# Minibinder variants against a bacterial DUF3253 protein

The target is a bacterial DUF3253 domain-containing protein, or possibly one domain of it.

Target sequence: MTVAARETALALLASRSPDATVCPSEVARAIAPKEAWRDAMPLVHAAIDGLVEEGQVRLSWKGRPLAVRDGPYRIGRATPPS

Starting binder sequence: QSELFQGLKKLLEKEKKLDRKAVFDAIEKAVEQQLKKEIKEKGGKPSKDEIKEIRSDIYADLDFMFPEIDKLVKELKKKKKN

The predicted pose of the binder on its target:
């Protein structure tokens, strides 16, 4: 499940423009049964935390970068090269 | 609390049976109702991309409320046991 969440988050970001963002519920809805996507949210949050730690994504909320995840957030691509 | 949470609460209070599907449907309806309000507040016709962003932000806020939503559902199930 965590591997699926990581891969799904990266795939969603890759399918969108470089500056687009994705919310964690979008990841959960892609990997979980229709009515059970909320059950996947803890795994998605953990997977995203791993991606942030690895430097593969960055978090923001209302256009502001987040250093820590302690509330609502959006997932974006890591800072573009240079 | 928030307008989103209060709107969801009203929808859940109307449900006769709060199974997984009913809760899912109420959440989806609450998101769409909040989306309509935010579109109206922008005044005009936002693009498809802007609508996606607004909906995504609403879902991100909702994610953070899930513990309170779960508590509310449990309380409402007790009241409907009569």
């Amino acid at each position: 499940m965590t591997v699926a969440a990581r891969e799904t988050a990266l795939a969603l970001l890759a399918s969108r423009s470089p500056d687009a963002t994705v919310c964690p519920s979008e990841v959960a809805r892609a990997i979980a049964p229709k009515e059970a996507w909320r059950d996947a949210m803890p795994l998605v949050h953990a997977a995203i935390d791993g991606l942030v730690e690895e430097g593969q994504v960055r978090l923001s909320w209302k256009g502001r970068p987040l250093a820590v995840r302690d509330g609502p957030y959006r997932i974006g691509r890591a800072t573009p090269p240079s | 609390q928030s307008e989103l949470f209060q709107g969801l609460k009203k929808l859940l209070e109307k449900e006769k049976k709060l199974d997984r599907k009913a809760v899912f449907d109420a959440i989806e309806k609450a998101v769409e109702q909040q989306l309509k309000k935010e579109i109206k507040e922008k005044g005009g016709k936002p693009s498809k991309d802007e609508i996606k962003e607004i909906r995504s932000d609403i879902y991100a806020d909702l994610d953070f409320m899930f513990p309170e939503i779960d508590k509310l559902v449990k309380e409402l199930k007790k009241k409907k046991k009569n």

All structures and outcomes here are computed, so statements about binding reflect predicted interface quality and have no experimental support.

## Glu53Gln and Asp70Trp

With glutamine in place of Glu53 and tryptophan in place of Asp70, the binder ranks worse than the starting design, which remains the reference. Both mutations remove a negative charge from the binder's third helix. Neither design can be placed reliably on the target, so there are no contacts to explain the difference.

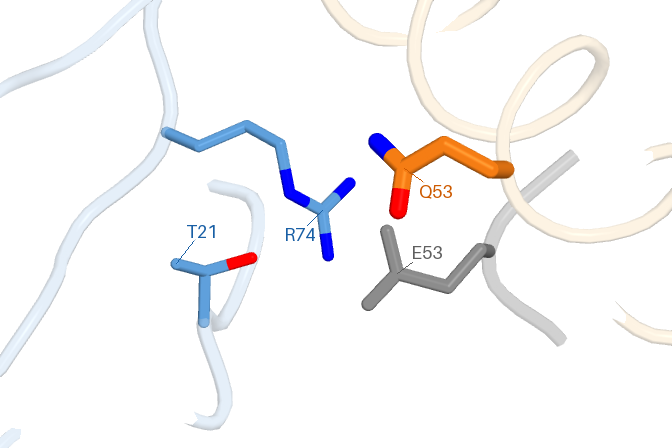
The Glu53Gln mutation near target Thr21 and Arg74, with the old side chain in gray, the new one in orange and target residues in blue. Each close-up shows one of several predicted models, with close polar atoms joined by dashes; the discussion ignores those that don't recur across predictions.

## Ile27Glu and Ala60Pro

Glutamate in place of Ile27, together with proline in place of Ala60, ranks better and becomes the reference. The binder now has a well-defined pose. Glu27, in its second helix, forms a salt bridge with target Arg38, while Pro60, in the third, rests against target Cys23, Trp61 and Pro72. Proline can strain a helix, but its compact ring plausibly suits this nonpolar patch. Either mutation, or both, could account for the gain.

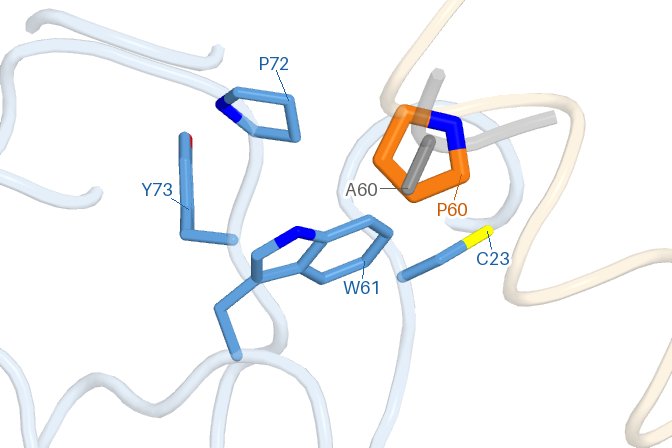
The Ala60Pro mutation beside target Cys23, Trp61, Pro72 and Tyr73.

## Ser56Asp and Phe64Trp

The variant with aspartate in place of Ser56 and tryptophan in place of Phe64 scores above the reference and replaces it. In the third helix, Ser56 only grazed the target. Asp56 packs against target Cys23 and makes a backbone hydrogen bond with Arg74, although it lies near the like-charged Glu26. Trp64 covers the same target loop as the phenylalanine (Asp70, Gly71 and Pro72), perhaps more fully. Binder Tyr59 loses its packing on target Arg29. The two mutations' contributions cannot be separated.

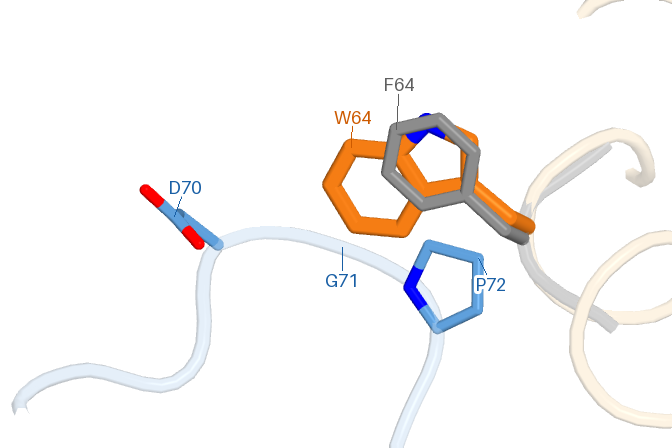
The Phe64Trp mutation against target Asp70, Gly71 and Pro72.

## Arg20Leu and Glu28Gly

Putting leucine in place of Arg20 and glycine in place of Glu28 ranks far lower, and the pair is dropped. In the reference, these second-helix residues supply a salt bridge to target Asp39 and a hydrogen bond to target Trp37, respectively. Neither new side chain can do the same, and glycine tends to loosen helices. These effects may explain why the variant has no dependable pose.

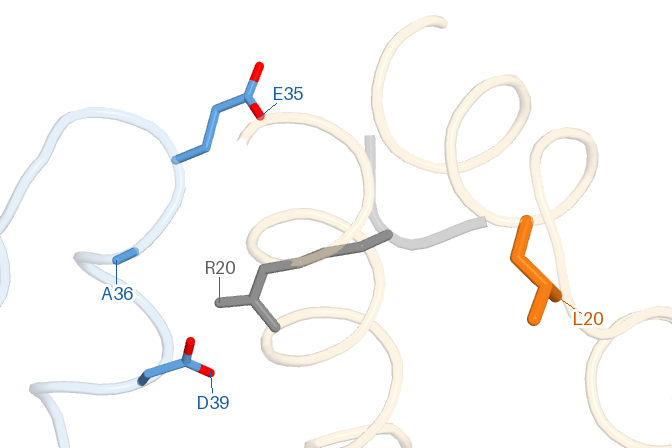
The Arg20Leu mutation, laid onto the earlier design's pose, near target Glu35, Ala36 and Asp39.

## Phe66Trp

Tryptophan in place of Phe66 ranks about level with the reference and is not adopted. The larger ring, on the third helix, keeps the packing on target Trp37 and Arg38 and reaches Met41, and the residue adds a backbone hydrogen bond with Arg38. Meanwhile, binder Glu27 stops packing on Arg38, so gains and losses may cancel.

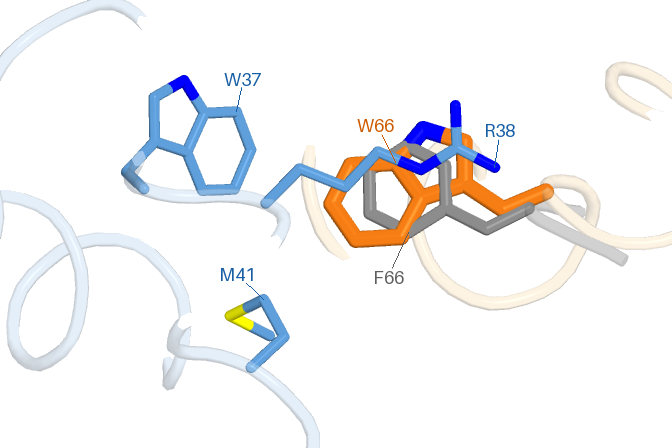
The Phe66Trp mutation beside target Trp37, Arg38 and Met41.

## Lys52Asp

With aspartate in place of Lys52, the design is expected to be a weaker binder, so lysine stays. From the third helix, Lys52 forms a salt bridge with target Glu26 despite the nearby positive charge of Arg16. The shorter, negative Asp52 holds no lasting contact. Losing the bridge apparently costs more than escaping Arg16 saves.

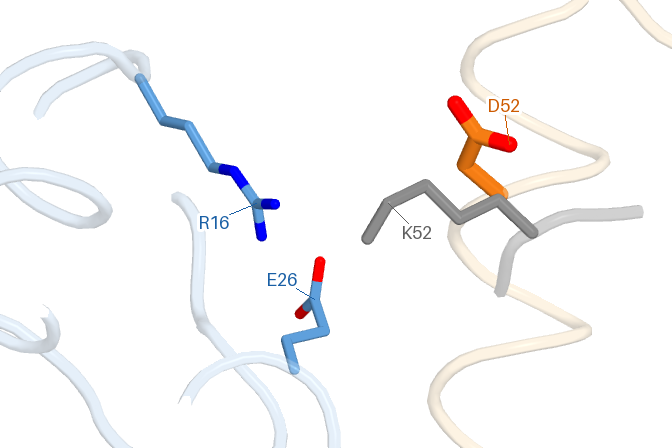
The Lys52Asp mutation near target Arg16 and Glu26.

## Pro60Phe and Phe66Gly

Phenylalanine in place of Pro60, combined with glycine in place of Phe66, scores below the reference and is set aside. Phe60 keeps contact with target Pro72 but trades Cys23 and Trp61 for Pro24 and Gly71. Gly66 gives up the packing on target Trp37 and only brushes Arg38. Other contacts rearrange, and binder Glu53 loses its salt bridge with target Arg74. Extra bulk at one position or a missing ring at the other could be responsible.

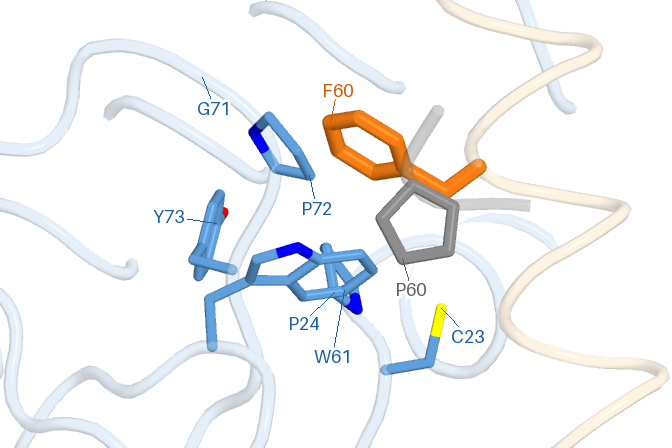
The Pro60Phe mutation among target Cys23, Pro24, Trp61, Gly71, Pro72 and Tyr73.

## Val73Ile

Isoleucine in place of Val73 is computed to be favorable, and this variant becomes the reference. Neither side chain at this third-helix position makes steady contact with the target. Elsewhere, binder Arg20 and Lys21 now pack on target Glu35, and binder Asp25 no longer sits close to that like charge. The effect seems indirect, perhaps a small adjustment in how the binder's helices fit together.

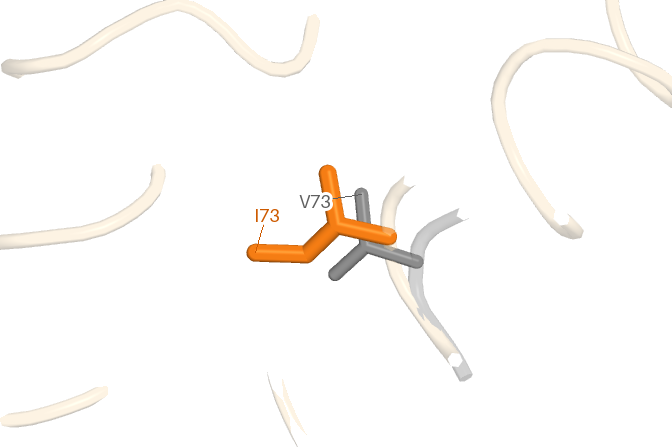
The Val73Ile mutation, with no target residue close enough to be drawn.

## Pro60Arg

Arginine in place of Pro60 ranks far worse and is discarded. Proline fits against target Cys23, Trp61 and Pro72, whereas the arginine variant has no reliable pose at all. A long, charged side chain is probably hard to accommodate on a patch that suits a small nonpolar ring.

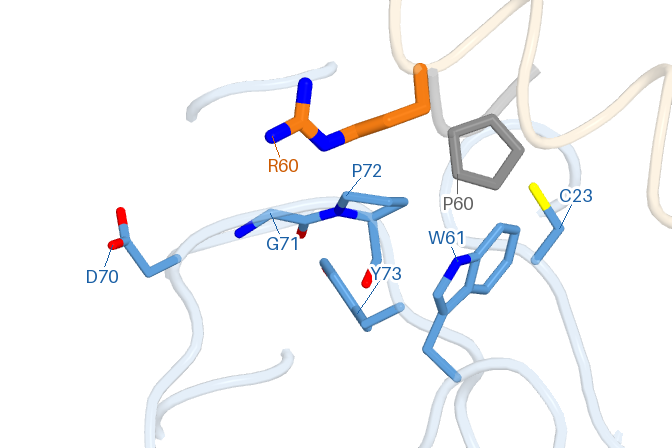
The Pro60Arg mutation near target Cys23, Trp61, Asp70, Gly71, Pro72 and Tyr73.

## Leu11His and Phe66Trp

The variant carrying histidine in place of Leu11 and tryptophan in place of Phe66 ranks higher, and both mutations pass into the reference. Position 11, in the first helix, has no steady target contact before or after. Trp66 packs on target Arg38 but, unlike the phenylalanine, not on Trp37. Binder Asp63 gains a salt bridge with Arg38 as binder Asp70 loses one. Binder Glu27 and Arg20 gain packing on target Trp37 and Ala36, respectively, while binder Leu62 leaves Trp37 and Asp56 loses its hydrogen bond with target Arg74.

Trp66 alone was neutral earlier, but that was before Ile73 was present, so the gain cannot simply be assigned to His11.

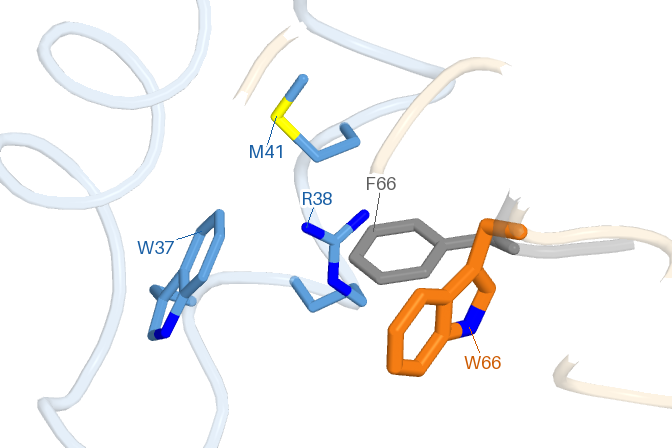
The Phe66Trp mutation near target Trp37, Arg38 and Met41.

## Leu35Ala and Asp61Met

With alanine in place of Leu35 and methionine in place of Asp61, the design scores far below the reference, which stands. Met61, in the third helix, packs on target Trp61 and Pro72, which the aspartate only skimmed. Position 35, in the second helix, has no steady target contact in either form. Elsewhere, binder Lys21 loses its salt bridge with target Glu35, binder Glu27 and Asp57 lose packing, and binder Arg55 approaches the like-charged target Arg29. Added contact at one site can evidently accompany a poorer interface overall.

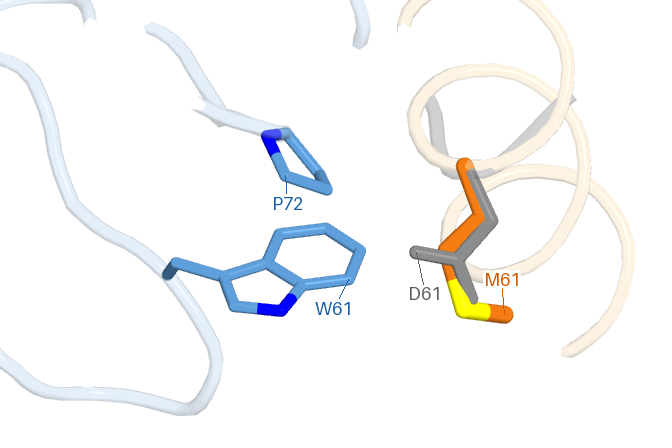
The Asp61Met mutation beside target Trp61 and Pro72.

## Asp49Glu and Asp56Leu

Glutamate in place of Asp49 and leucine in place of Asp56 are together computed to be strongly unfavorable, and neither is kept. Position 49, in the third helix, stays out of steady contact. Leu56 removes the charge conflict with target Glu26 and packs on Cys23, Glu26 and Arg74. Binder Glu28 gains a salt bridge with target Arg29, while binder Lys21 loses its bridge with target Glu35. These contacts do not account for so large a drop.

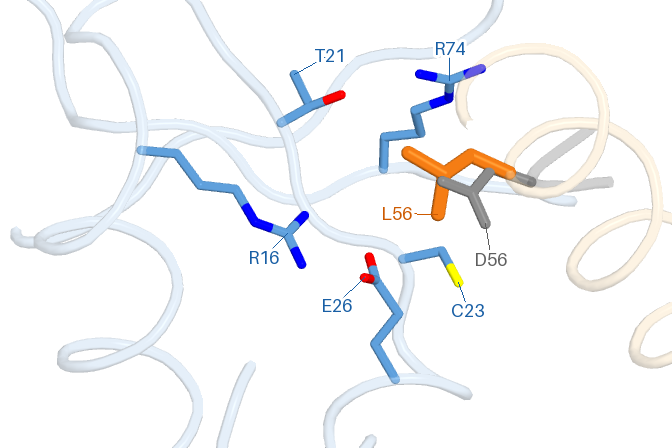
The Asp56Leu mutation among target Arg16, Thr21, Cys23, Glu26 and Arg74.

## Gly7Ile and Asp56Leu

Isoleucine in place of Gly7, paired with leucine in place of Asp56, also ranks far lower and leaves the reference unchanged. Position 7, in the first helix, has no steady target contact either way. Leu56 packs on target Cys23 and Glu26 and makes a backbone hydrogen bond with Arg74. The Glu28 bridge to target Arg29 appears again, but binder Lys52 loses its bridge with Glu26, and binder Glu27 comes off target Trp37. Leucine is common to this variant and the previous one, though neither isolates it.

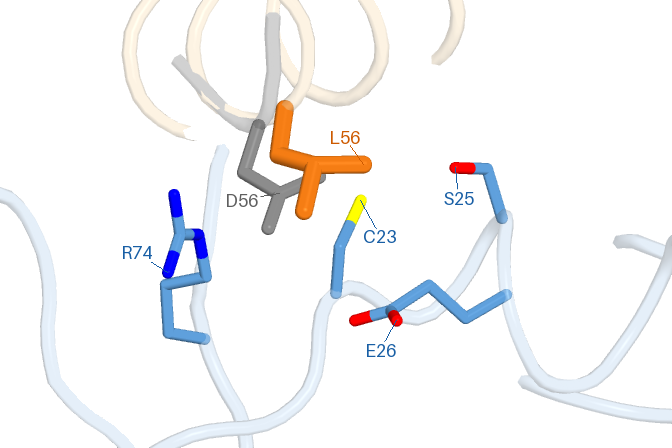
The Asp56Leu mutation near target Cys23, Ser25, Glu26 and Arg74.

## Glu53Gln and Tyr59Phe

A design with glutamine in place of Glu53 and phenylalanine in place of Tyr59 is expected to be a much weaker binder and is not retained. Glu53 holds target Arg74 through a salt bridge and a backbone hydrogen bond, whereas neutral Gln53 hardly reaches it. Lacking the hydroxyl, Phe59 packs on target Arg29 instead of hydrogen bonding to it, and it keeps Ser25 but loses Trp37. Both mutations remove polar links from the third helix to target arginines, a likely source of the decline.

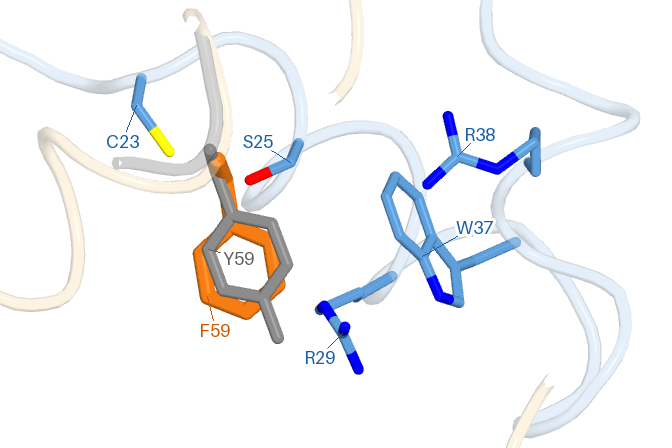
The Tyr59Phe mutation among target Cys23, Ser25, Arg29, Trp37 and Arg38.

## Glu27Asp and Asp57Glu

Aspartate in place of Glu27 and glutamate in place of Asp57 together rank far worse, so the reference holds. Both keep their salt bridges, to target Arg38 and Arg74 respectively. However, the shorter Asp27 no longer packs on target Trp37 and Arg38, and the longer Glu57, in the third helix, loses target Trp61. Binder Lys21 and Asp63 also lose salt bridges, despite some new contacts elsewhere. Side-chain length seems to matter as well as charge at one or both positions.

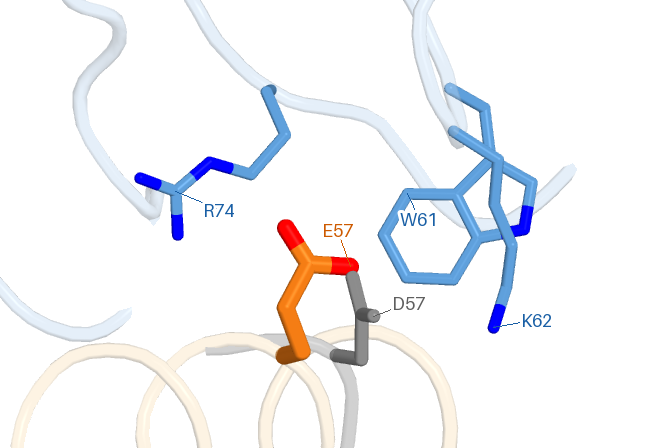
The Asp57Glu mutation beside target Trp61, Lys62 and Arg74.

## Asp56Leu

On its own, leucine in place of Asp56 scores far below the reference and is rejected. This mutation is therefore enough to explain both earlier pairs that contained it. Leu56 packs on target Cys23, Glu26 and Arg74, with a backbone hydrogen bond to Arg74, so the local contacts do not explain the loss. As in both pairs, binder Glu28 gains a bridge to target Arg29, and here Lys21 loses its bridge to target Glu35. The bulkier, nonpolar leucine may shift the binder in these charged surroundings.

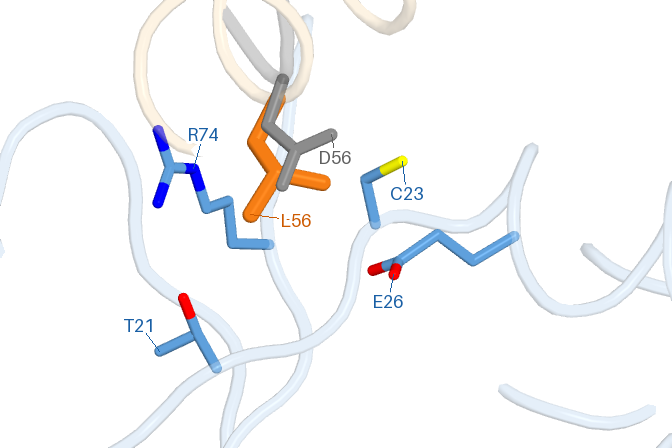
The Asp56Leu mutation among target Thr21, Cys23, Glu26 and Arg74.

## Leu35Ala

Alanine in place of Leu35, with no other mutation, is computed to be strongly unfavorable, and leucine stays. Neither residue contacts the target steadily, yet binder Glu53 loses its backbone hydrogen bond with target Arg74, and binder Asp57 comes off target Trp61. Leu35 may brace the second helix against the third. This mutation could account for the earlier drop alongside Met61, whose own effect remains unknown.

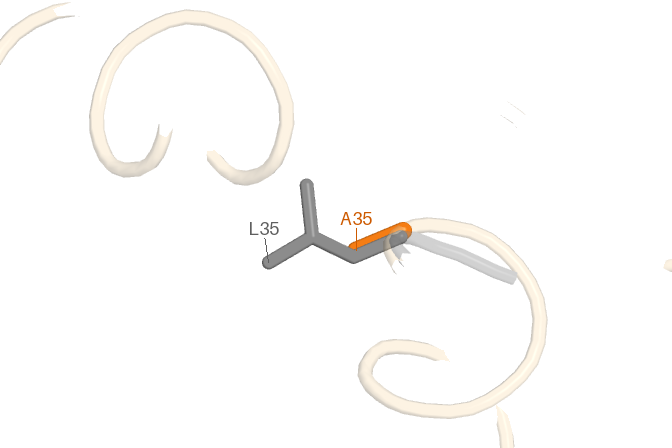
The Leu35Ala mutation, with no target residue near enough to be shown.

## The final design

The best design overall is the reference established by Leu11His and Phe66Trp, which also carries Ile27Glu, Ser56Asp, Ala60Pro, Phe64Trp and Val73Ile. It ranks far above the starting design and has a confidently predicted interface.

Final binder sequence: QSELFQGLKKHLEKEKKLDRKAVFDAEEKAVEQQLKKEIKEKGGKPSKDEIKEIRDDIYPDLDWMWPEIDKLIKELKKKKKN

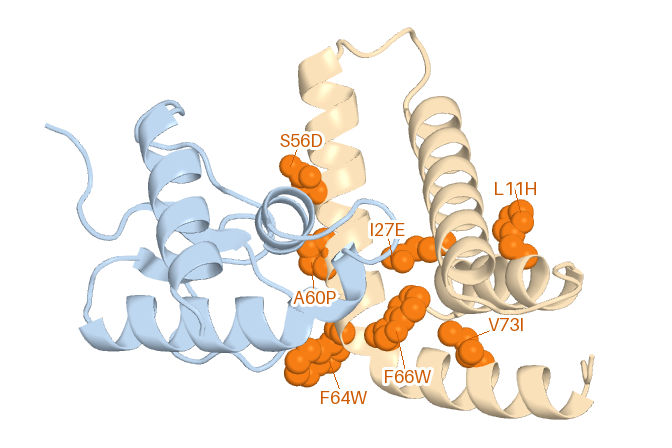
The whole final complex, with the target in pale blue, the binder in pale orange and side chains that differ from the start as orange spheres.

## What this target wants from a binder

The predictions favor nonpolar rings supported by well-placed charges. On the binder's third helix, compact Pro60 meets target Cys23, Trp61 and Pro72, Trp64 covers the target loop from Asp70 to Pro72, and an aromatic residue at 66 lies against target Arg38. Tyr59 packs on target Ser25 and Trp37 and hydrogen bonds to Arg29. On the second helix, Phe24, which was never varied, packs on target Lys34, Glu35 and Trp37.

Acidic binder residues are favored opposite the target's arginines: Glu27 and Asp63 at Arg38, and Glu53 and Asp57 at Arg74. Asp63 also contacts target Met41 and His45. Basic binder residues face the target's acids, with Arg20 at Asp39, Lys21 at Glu35 and Lys52 at Glu26. Many of these positions changed only in pairs or not at all, so their individual importance is uncertain.

The clearest things to avoid, according to the single mutations, are arginine at binder position 60, aspartate at 52, leucine in place of Asp56 and alanine in place of Leu35. The paired mutations also caution against removing polar links or altering the length of the acidic side chains at 27 and 57. Away from the interface, the predictions favor keeping Leu35 and Ile73, probably because they help position the helices that meet the target.